The target was the type II toxin-antitoxin system HicB family antitoxin.

Target sequence: MKKIKAIIEKANDGGISIYSEDVNGAYGFGLTEQEAKNDFISILEEQAEYYSEKHGEFPVWYKSGYSVSYIYDLSGFFEAFPFINASKFAKEIGLNESVMRKYKGKIVTASEKQKAIIQEGYNNILKRMEAVRF

Starting minibinder sequence: MTLPEQLAEVPVQVAEVMAESPTRAGEHLVREVLQAYEDGDLDEMNIYMLRRFVAQKEEFGAFSRAAREANQ

Modelled complex:
């Protein structure tokens, strides 16, 4: 089974855009995350159909079955979860507030080291939230 | 449209995608197309994806602008 990594980011005009380096030029757009995901799957299917028309068989990644692993750019994360304030999120996990706002705005891209720190902080927040009762 | 006619439109379509330059989707699409061109592998799917990108962004942009104005 092929696992296709797709990146969720904030679209220029608002909403969600998706791209992948694992499938040539594949992308998707939508006002919502789900619409963008549906659009991304649509282009994958079109690429597979085109390949089949030209080569007489579907590409290996399509024939073996595939799944998509969605990875969030921070801009896409804050777009998908607009109730989360970037500055407060940064403060909660011990990172610079101004830099986090730059990640939200796509002014700066977080390094792999920074993403790992953010992931750990996010996981700690999620664990705490899971314990909450109303 | 024939393939030679489609190839002649690629520079315009690349320029239109680059106008969306803050998105990584547009940057990656252009990179893939330019690489295919350099390798001699540019095909109808590449050109279709450029056209689809531009058309979709025009429709998406118009809808998003209308929604923002309606909420003000």
């Amino acid at each position: 089974m092929k696992k296709i990594k797709a990146i969720i980011e904030k679209a220029n005009d608002g909403g969600i855009s998706i791209y992948s380096e694992d499938v040539n030029g594949a992308y998707g757009f939508g006002l919502t995350e789900q619409e963008a995901k549906n659009d991304f799957i649509s282009i994958l299917e079109e690429q597979a159909e085109y390949y089949s028309e030209k080569h007489g068989e579907f590409p290996v990644w399509y024939k073996s079955g595939y799944s998509v692993s969605y990875i969030y750019d921070l801009s896409g994360f804050f777009e998908a979860f607009p109730f989360i304030n970037a500055s407060k999120f940064a403060k909660e996990i011990g990172l610079n507030e101004s830099v986090m706002r730059k990640y939200k705005g796509k002014i700066v891209t977080a390094s792999e080291k920074q993403k790992a720190i953010i992931q750990e902080g996010y996981n700690n927040i999620l664990k705490r939230m899971e314990a909450v009762r109303f | 449209m024939t393939l030679p006619e489609q190839l002649a439109e690629v520079p315009v379509q690349v320029a239109e995608v680059m106008a969306e330059s803050p998105t990584r989707a547009g940057e990656h699409l252009v990179r893939e197309v330019l690489q295919a061109y350099e390798d001699g592998d540019l095909d109808e799917m590449n050109i279709y994806m450029l056209r689809r990108f531009v058309a979709q962004k025009e429709e998406f942009g118009a809808f998003s602008r209308a929604a923002r104005e309606a909420n003000q």

All structures and binding effects described here came from computation rather than measurement.

## Mutant 1: Arg52 to Trp, Phe53 to Arg

Relative to the starting design, which served as the first parent, swapping binder Arg52 to Trp and Phe53 to Arg made the predicted interaction far weaker. Arg52 had formed salt bridges with target Asp39 and Glu46, while Phe53 had rested against target Tyr27 and Phe29. The mutant could not be placed reliably on the target. Its third helix had probably lost both a charge match and an aromatic one, although the two effects were not separated.

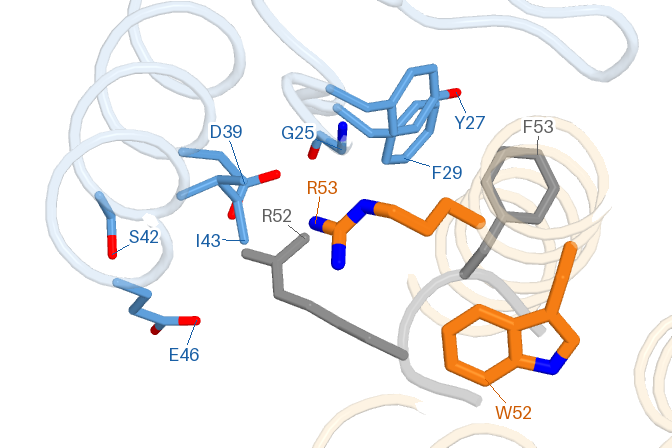
Arg52 to Trp and Phe53 to Arg, with old side chains in gray, new ones in orange, and target residues including Tyr27, Phe29, Asp39 and Glu46 in blue. Throughout, dashed lines are the polar contacts of just the one model drawn; the description keeps to bonds found in a majority of the models.

## Mutant 2: Glu20 to Asn, Pro22 to Leu

In predicted binding, Glu20 to Asn with Pro22 to Leu left the binder on par with the parent. Asn20 made a backbone hydrogen bond to target Asn12, which Glu20 had only grazed. In the adjoining loop, Leu22 kept proline's contact with target Asn12 and added a backbone hydrogen bond to target Lys106. These additions brought no evident advantage, and neither swap was kept.

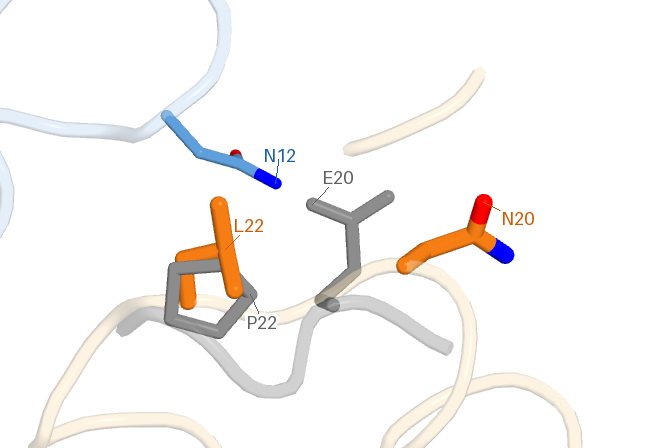
Glu20 to Asn and Pro22 to Leu beside target Asn12.

## Mutant 3: Glu20 to Asp

Next to the parent, the Glu20 to Asp mutant was predicted to bind far better. The swap shortened a side chain in the first helix while preserving its charge, and a marginal contact with target Asn12 became a backbone hydrogen bond. Elsewhere, binder Lys57 lost its contact with target Phe29. Asn20 had made the same kind of bond without benefit in mutant 2, so the contacts did not explain the size of the gain. This mutant became the parent.

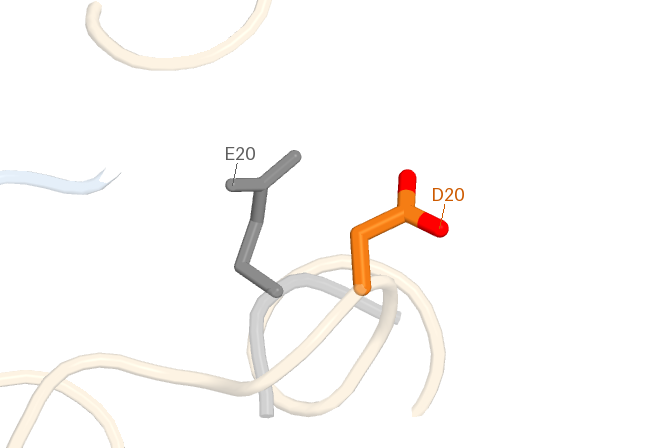
Glu20 to Asp, with the old binder laid onto the new pose and no target residue near enough to be drawn.

## Mutant 4: Ser64 to Gln

The modeled complex suggested that Ser64 to Gln did not change binding appreciably. Ser64, late in the third helix, had scarcely reached target Asp13, whereas the longer glutamine hydrogen-bonded to that residue's backbone. Such a bond may do little more than replace one to water. The parent was retained.

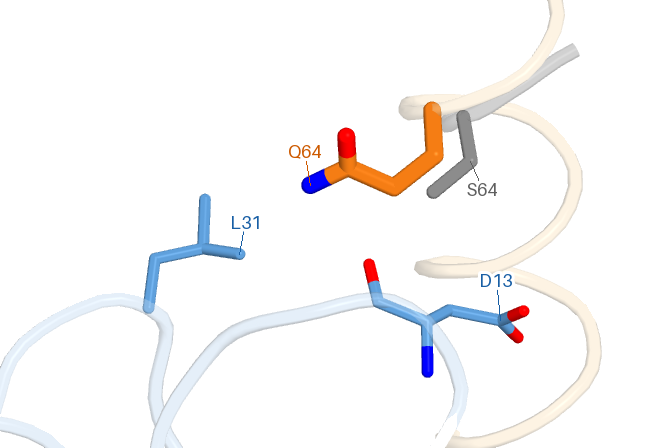
Ser64 to Gln near target Asp13 and Leu31.

## Mutant 5: Ala19 to Ser, Arg52 to Phe

Relative to the parent, Ala19 to Ser with Arg52 to Phe made the computed interaction far weaker. Ala19 had only brushed target Asn12, and Ser19 had no lasting contact. Phe52 lay against target Phe29, giving up arginine's salt bridges to target Asp39 and Glu46 and its packing with target Tyr27 and Ile43. Removing a positive charge beside two acids was the likelier cause, though neither swap was tested alone.

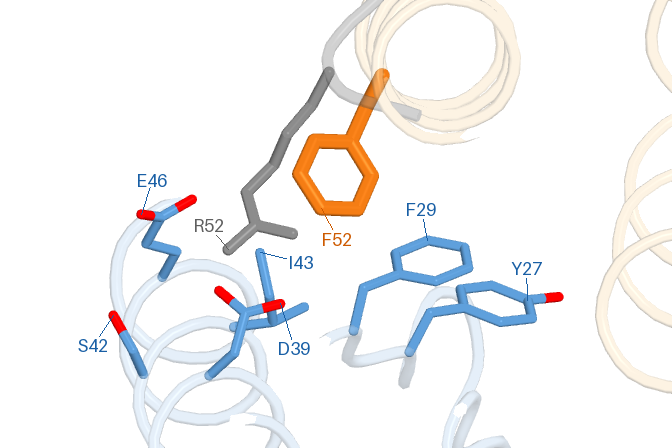
Arg52 to Phe among target Tyr27, Phe29, Asp39, Ile43 and Glu46.

## Mutant 6: Ala25 to Arg

In predicted binding, Ala25 to Arg made the binder far inferior to the parent. Ala25, in the second helix, had made a backbone hydrogen bond to target Glu9 and set its methyl group against target Tyr19. No dependable model of the mutant complex emerged. The helix probably lay too close to the target's strands to accommodate arginine, despite the opposite charge nearby.

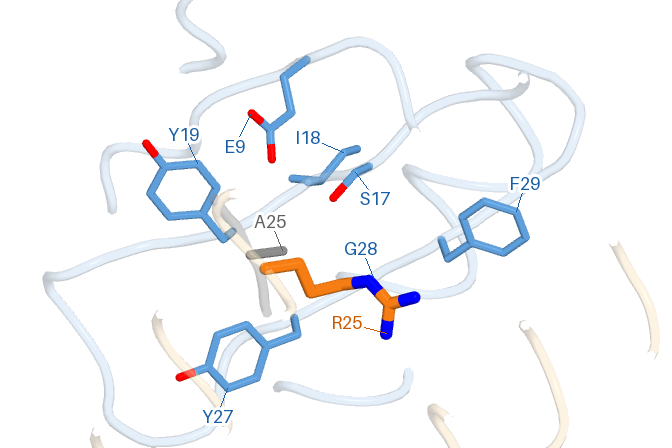
Ala25 to Arg facing target Glu9, Ser17, Tyr19 and Tyr27.

## Mutant 7: Arg24 to Tyr

Next to the parent, the Arg24 to Tyr mutant was expected to bind far worse. At this second-helix position, tyrosine preserved the contacts with target Glu9, Tyr19 and Thr109 and added one with target Lys106, but could not replace the salt bridge to target Asp73. Binder Asp20 also lost its bond to target Asn12, and binder Arg52 its bridge to target Glu46. The penalty may have reflected both the missing charge and a wider shift in fit.

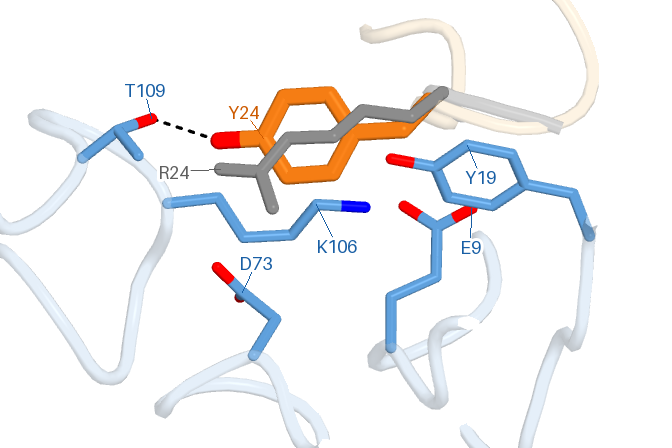
Arg24 to Tyr with target Glu9, Tyr19, Asp73, Lys106 and Thr109.

## Mutant 8: Phe60 to Ala, Ser64 to Gln

The modeled complex suggested that Phe60 to Ala with Ser64 to Gln loosened binding. Ala60, in the third helix, still touched target Phe29, and Gln64 again bonded to the backbone of target Asp13. Because Ser64 to Gln alone had been neutral in this parent, the loss pointed to position 60, where a methyl group offered much less nonpolar surface than a ring.

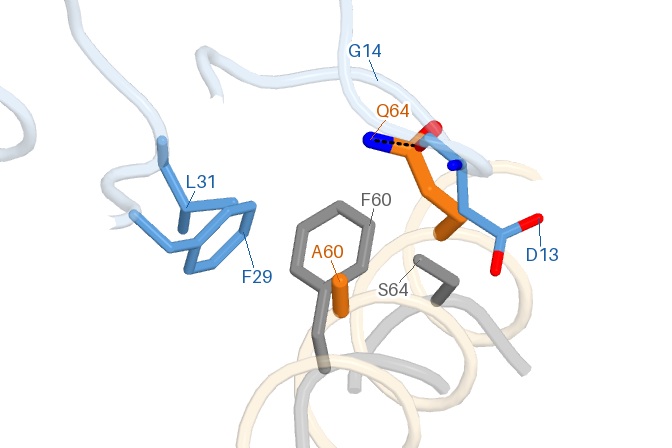
Phe60 to Ala and Ser64 to Gln near target Asp13, Gly14, Phe29 and Leu31.

## Mutant 9: Gln56 to Phe, Phe60 to Ala

Relative to the parent, Gln56 to Phe with Phe60 to Ala made the predicted interaction stronger. Gln56, in the third helix, had touched target Phe29 and hydrogen-bonded to target Asp39. Phe56 instead spread across target Gly15, Ile16, Phe29 and Gly30, where the glycines plausibly left room for a flat ring. Position 60 shifted its contact from target Phe29 to Asp13. Binder Ser21 gained hydrogen bonds to target Asn12 and Asp13, while binder Asp20 lost its bond and binder Arg24 released target Asp73 and Thr109.

Given mutant 8, Phe56 seemed the likelier source of the gain, but it was not tested alone. Both swaps joined Asp20 in the new parent.

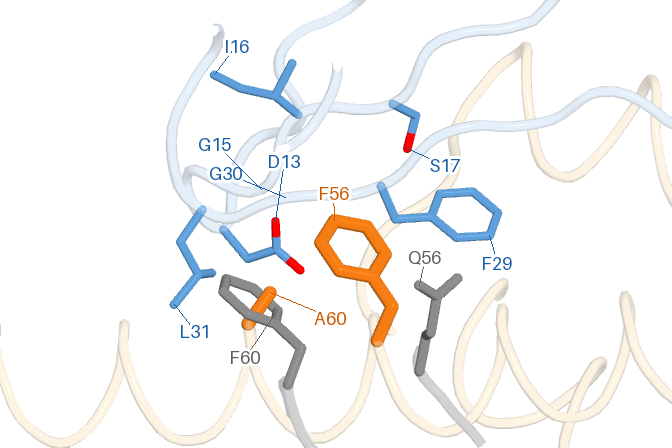
Gln56 to Phe and Phe60 to Ala with target Asp13, Gly15, Ile16, Phe29 and Gly30.

## Mutant 10: Ser64 to Gln

In computed binding, Ser64 to Gln left the binder level with the new parent. Serine already lay against target Asp13 here, and glutamine kept that contact while adding a hydrogen bond to the backbone of target Asn12. Another polar link to this loop again appeared to be worth little, and the swap was not kept.

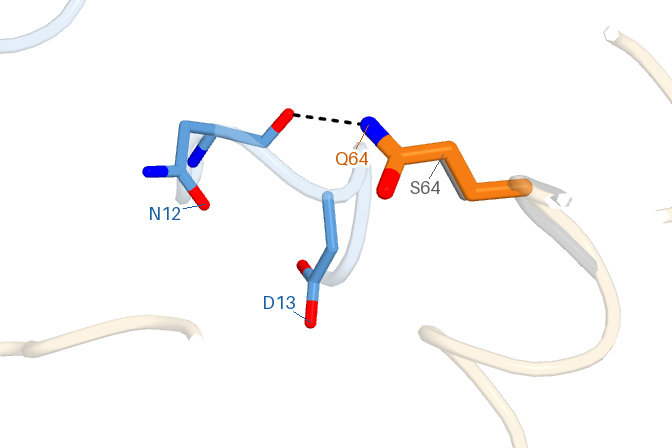
Ser64 to Gln beside target Asn12 and Asp13.

## Mutant 11: Leu29 to Phe

Next to the parent, the Leu29 to Phe mutant was predicted to bind worse. Either residue at this second-helix position packed against target Tyr27 and made a backbone hydrogen bond to it. With phenylalanine, however, binder Ser21 lost its bonds to target Asn12 and Asp13. The bulkier ring may have nudged the binder out of position, at a cost that new packing elsewhere did not repay.

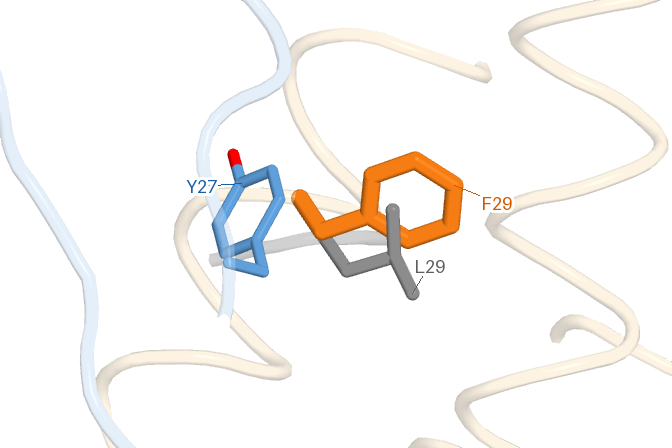
Leu29 to Phe against target Tyr27.

## Mutant 12: Ala25 to Lys

The modeled complex suggested that Ala25 to Lys greatly loosened binding. Lysine kept the backbone bond to target Glu9, added a salt bridge to it, and reached target Ile7 and Ser17 as well as Tyr19. Its neighbors suffered: binder Thr23 and Arg24 no longer packed against target Glu9, and binder Ser21 lost its bond to target Asn12. As with arginine, a long side chain seemed to disrupt a close fit.

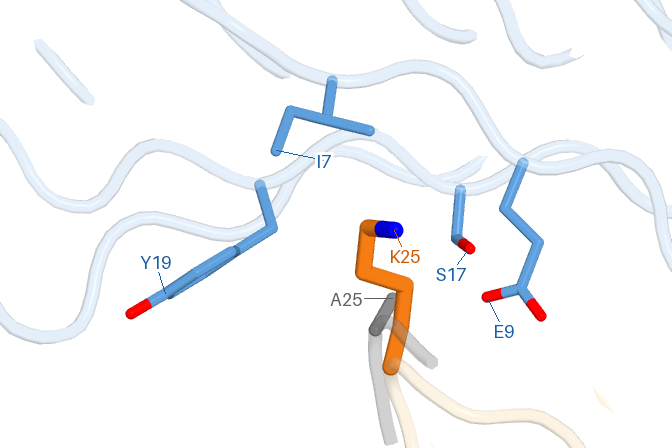
Ala25 to Lys among target Ile7, Glu9, Ser17 and Tyr19.

## Mutant 13: Ala25 to Gly

Relative to the parent, Ala25 to Gly made the predicted interaction weaker. The backbone bond to target Glu9 survived, but the contact with target Tyr19 disappeared with the methyl group, and binder His28 lost its backbone bond to target Tyr27. Glycine probably left a small space unfilled and may also have made the helix less stable.

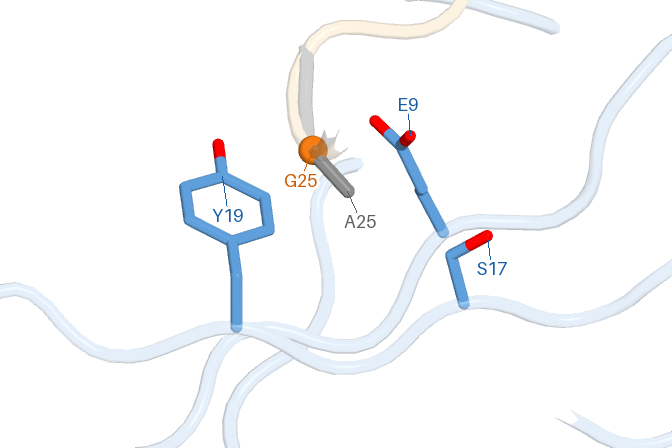
Ala25 to Gly with target Glu9, Ser17 and Tyr19.

## Mutant 14: Met45 to Ile, Ser64 to Thr

In expected binding, Met45 to Ile with Ser64 to Thr made the binder inferior to the parent. Ile45, early in the third helix, retained methionine's contacts with target Gln47 and Tyr50, and Thr64 added a hydrogen bond to the backbone of target Asp13. Binder Arg52 lost its bond to the backbone of target Tyr27. Both new residues branch close to the main chain, which can suit a helix poorly, but the loss could not be assigned to either.

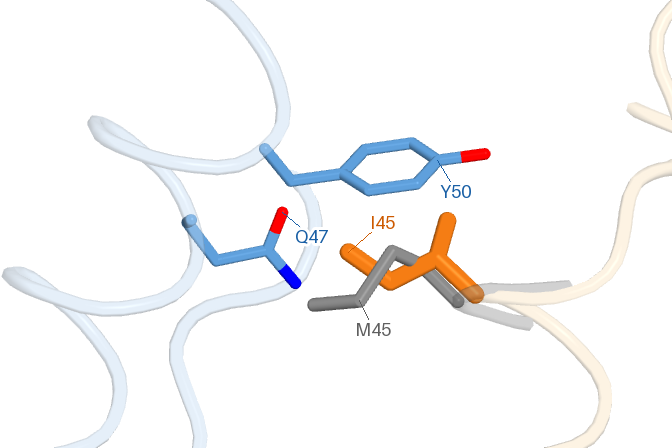
Met45 to Ile against target Gln47 and Tyr50.

## Mutant 15: Ala25 to Phe, Arg52 to Val

Next to the parent, the mutant combining Ala25 to Phe and Arg52 to Val was predicted to bind far worse. In the parent, Ala25 sat against target Tyr19, while Arg52 bridged to target Asp39 and lay along target Phe29 and Ile43. The mutant's placement was too uncertain to assign contacts. Crowding at position 25 and lost charge at position 52 were both plausible causes.

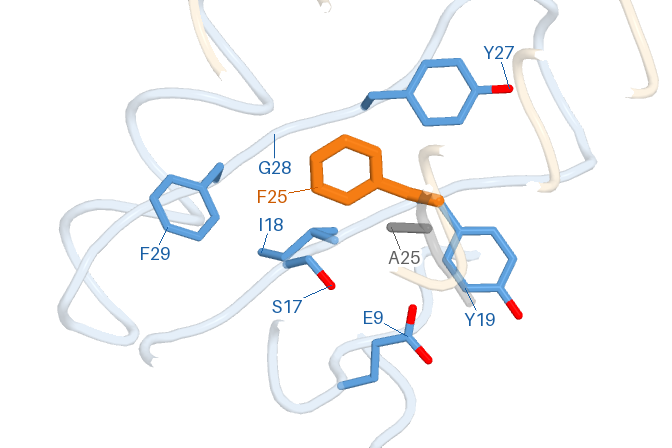
Ala25 to Phe facing target Glu9, Ser17, Tyr19 and Tyr27.

## Mutant 16: Gln6 to Glu, Ser64 to Gln

The modeled complex suggested that Gln6 to Glu with Ser64 to Gln loosened binding. Position 6, in the first helix, had no persistent target contact before or after. Gln64 bonded to the backbone of target Asp13, binder Ser21 lost its hydrogen bonds, and binder Glu59 approached the like-charged target Glu35. The neutral result of mutant 10 implicated Glu6, perhaps through long-range repulsion, although no direct contact explained it.

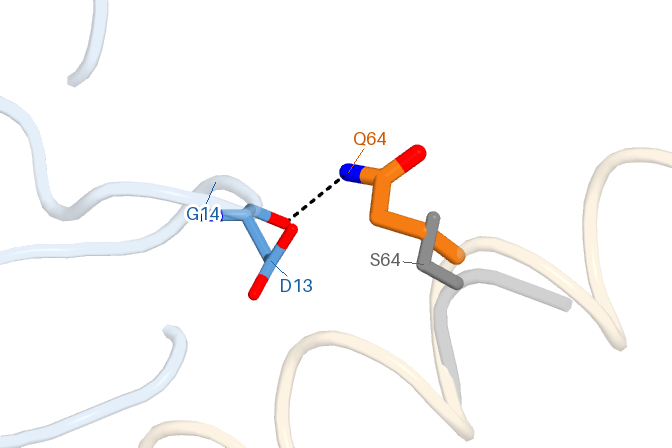
Ser64 to Gln near target Asp13 and Gly14.

## Mutant 17: Ser21 to Asn, Glu58 to Arg

Relative to the parent, Ser21 to Asn with Glu58 to Arg made the computed interaction neither stronger nor weaker. Asn21 gave up serine's hydrogen bonds and only skimmed target Ala11, Asn12 and Asp13, while position 58 in the third helix remained without a stable contact. The loop's bonds therefore seemed dispensable, unless the charge reversal had offset their loss.

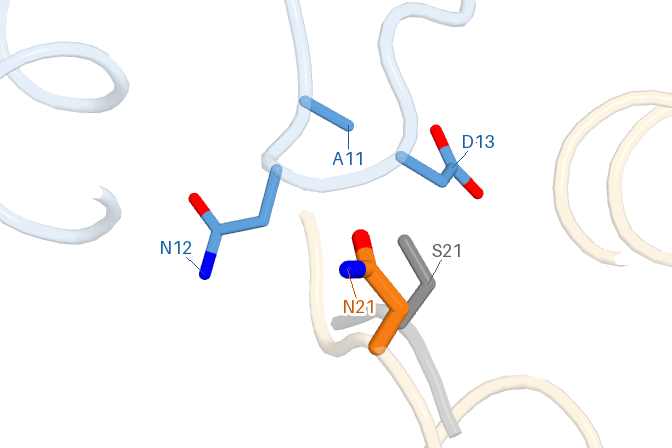
Ser21 to Asn beside target Ala11, Asn12 and Asp13.

## Mutant 18: Glu59 to Arg, Ser64 to Asp

In predicted binding, Glu59 to Arg with Ser64 to Asp left the binder on par with the parent. Arg59, in the third helix, kept the contact with target Leu31 and gained a salt bridge to target Glu35, while Asp64 stayed against target Asp13. The new attraction may have been canceled by pairing two acids, or both swaps may have mattered little.

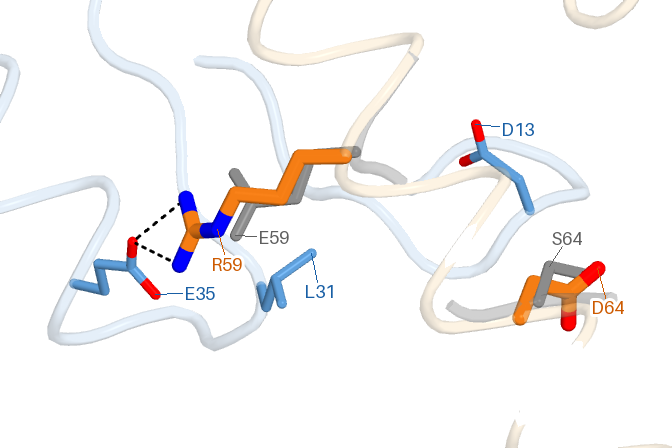
Glu59 to Arg and Ser64 to Asp with target Asp13, Leu31 and Glu35.

## Mutant 19: Glu59 to Ile

Next to the parent, the Glu59 to Ile mutant was predicted to bind about equally well. Isoleucine made only glancing contact with target Leu31, against which glutamate had rested, and binder His28 gained a hydrogen bond to target Glu21. Position 59 appeared tolerant of quite different side chains, and the parent was retained.

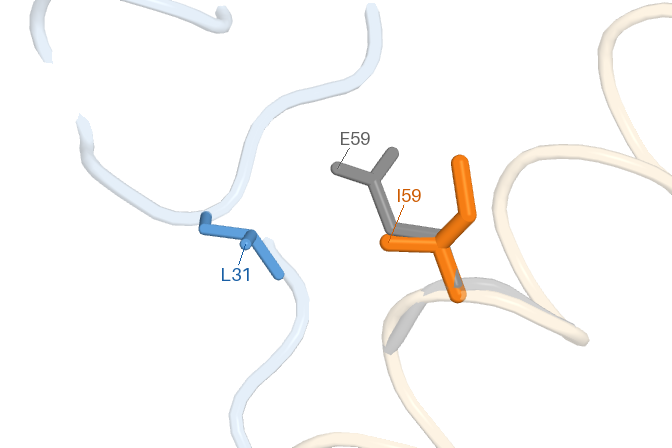
Glu59 to Ile near target Leu31.

## What the predictions favored

The best design overall was mutant 9, which carried Glu20 to Asp, Gln56 to Phe and Phe60 to Ala. Its interface was modeled with confidence, and it was predicted to bind far better than the starting design.

Final sequence: MTLPEQLAEVPVQVAEVMADSPTRAGEHLVREVLQAYEDGDLDEMNIYMLRRFVAFKEEAGAFSRAAREANQ

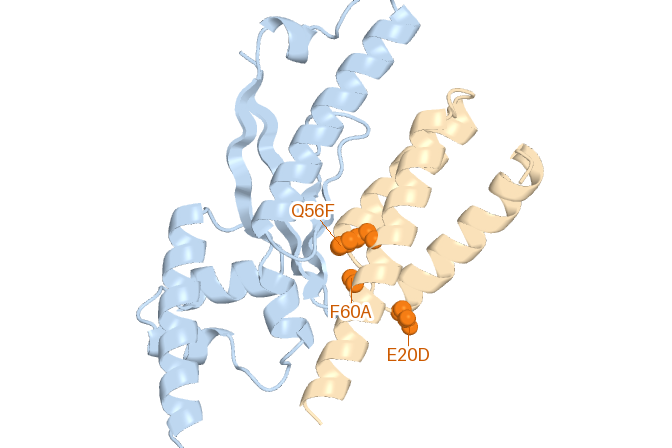
The whole final complex, with the target in pale blue, the binder in pale orange, and the changed side chains Asp20, Phe56 and Ala60 as orange spheres.

The predictions favored a binder whose second helix fitted closely against target Glu9, Tyr19 and Tyr27, with Arg24, Ala25 and Leu29 on its contact face. Alanine appeared to be the size that position 25 needed. Just before that helix, aspartate was strongly preferred to glutamate at position 20, for reasons the contacts left unclear.

On the third helix, they favored a positive Arg52 near target Asp39 and Glu46, aromatic Phe53 and Phe56 around target Phe29 and the nearby glycines, and a flexible Met45 against target Gln47 and Tyr50. These preferences were inferred from paired swaps and were correspondingly less certain.

The predictions argued against large residues or glycine at binder position 25, tyrosine at 24, phenylalanine at 29, uncharged replacements at 52, alanine at 60 without Phe56, and probably an acid at 6. Extra polar contacts from binder positions 59 and 64 brought no predicted gain, so the close fit, aromatic packing and charge pairing at the center of the interface appeared to matter more.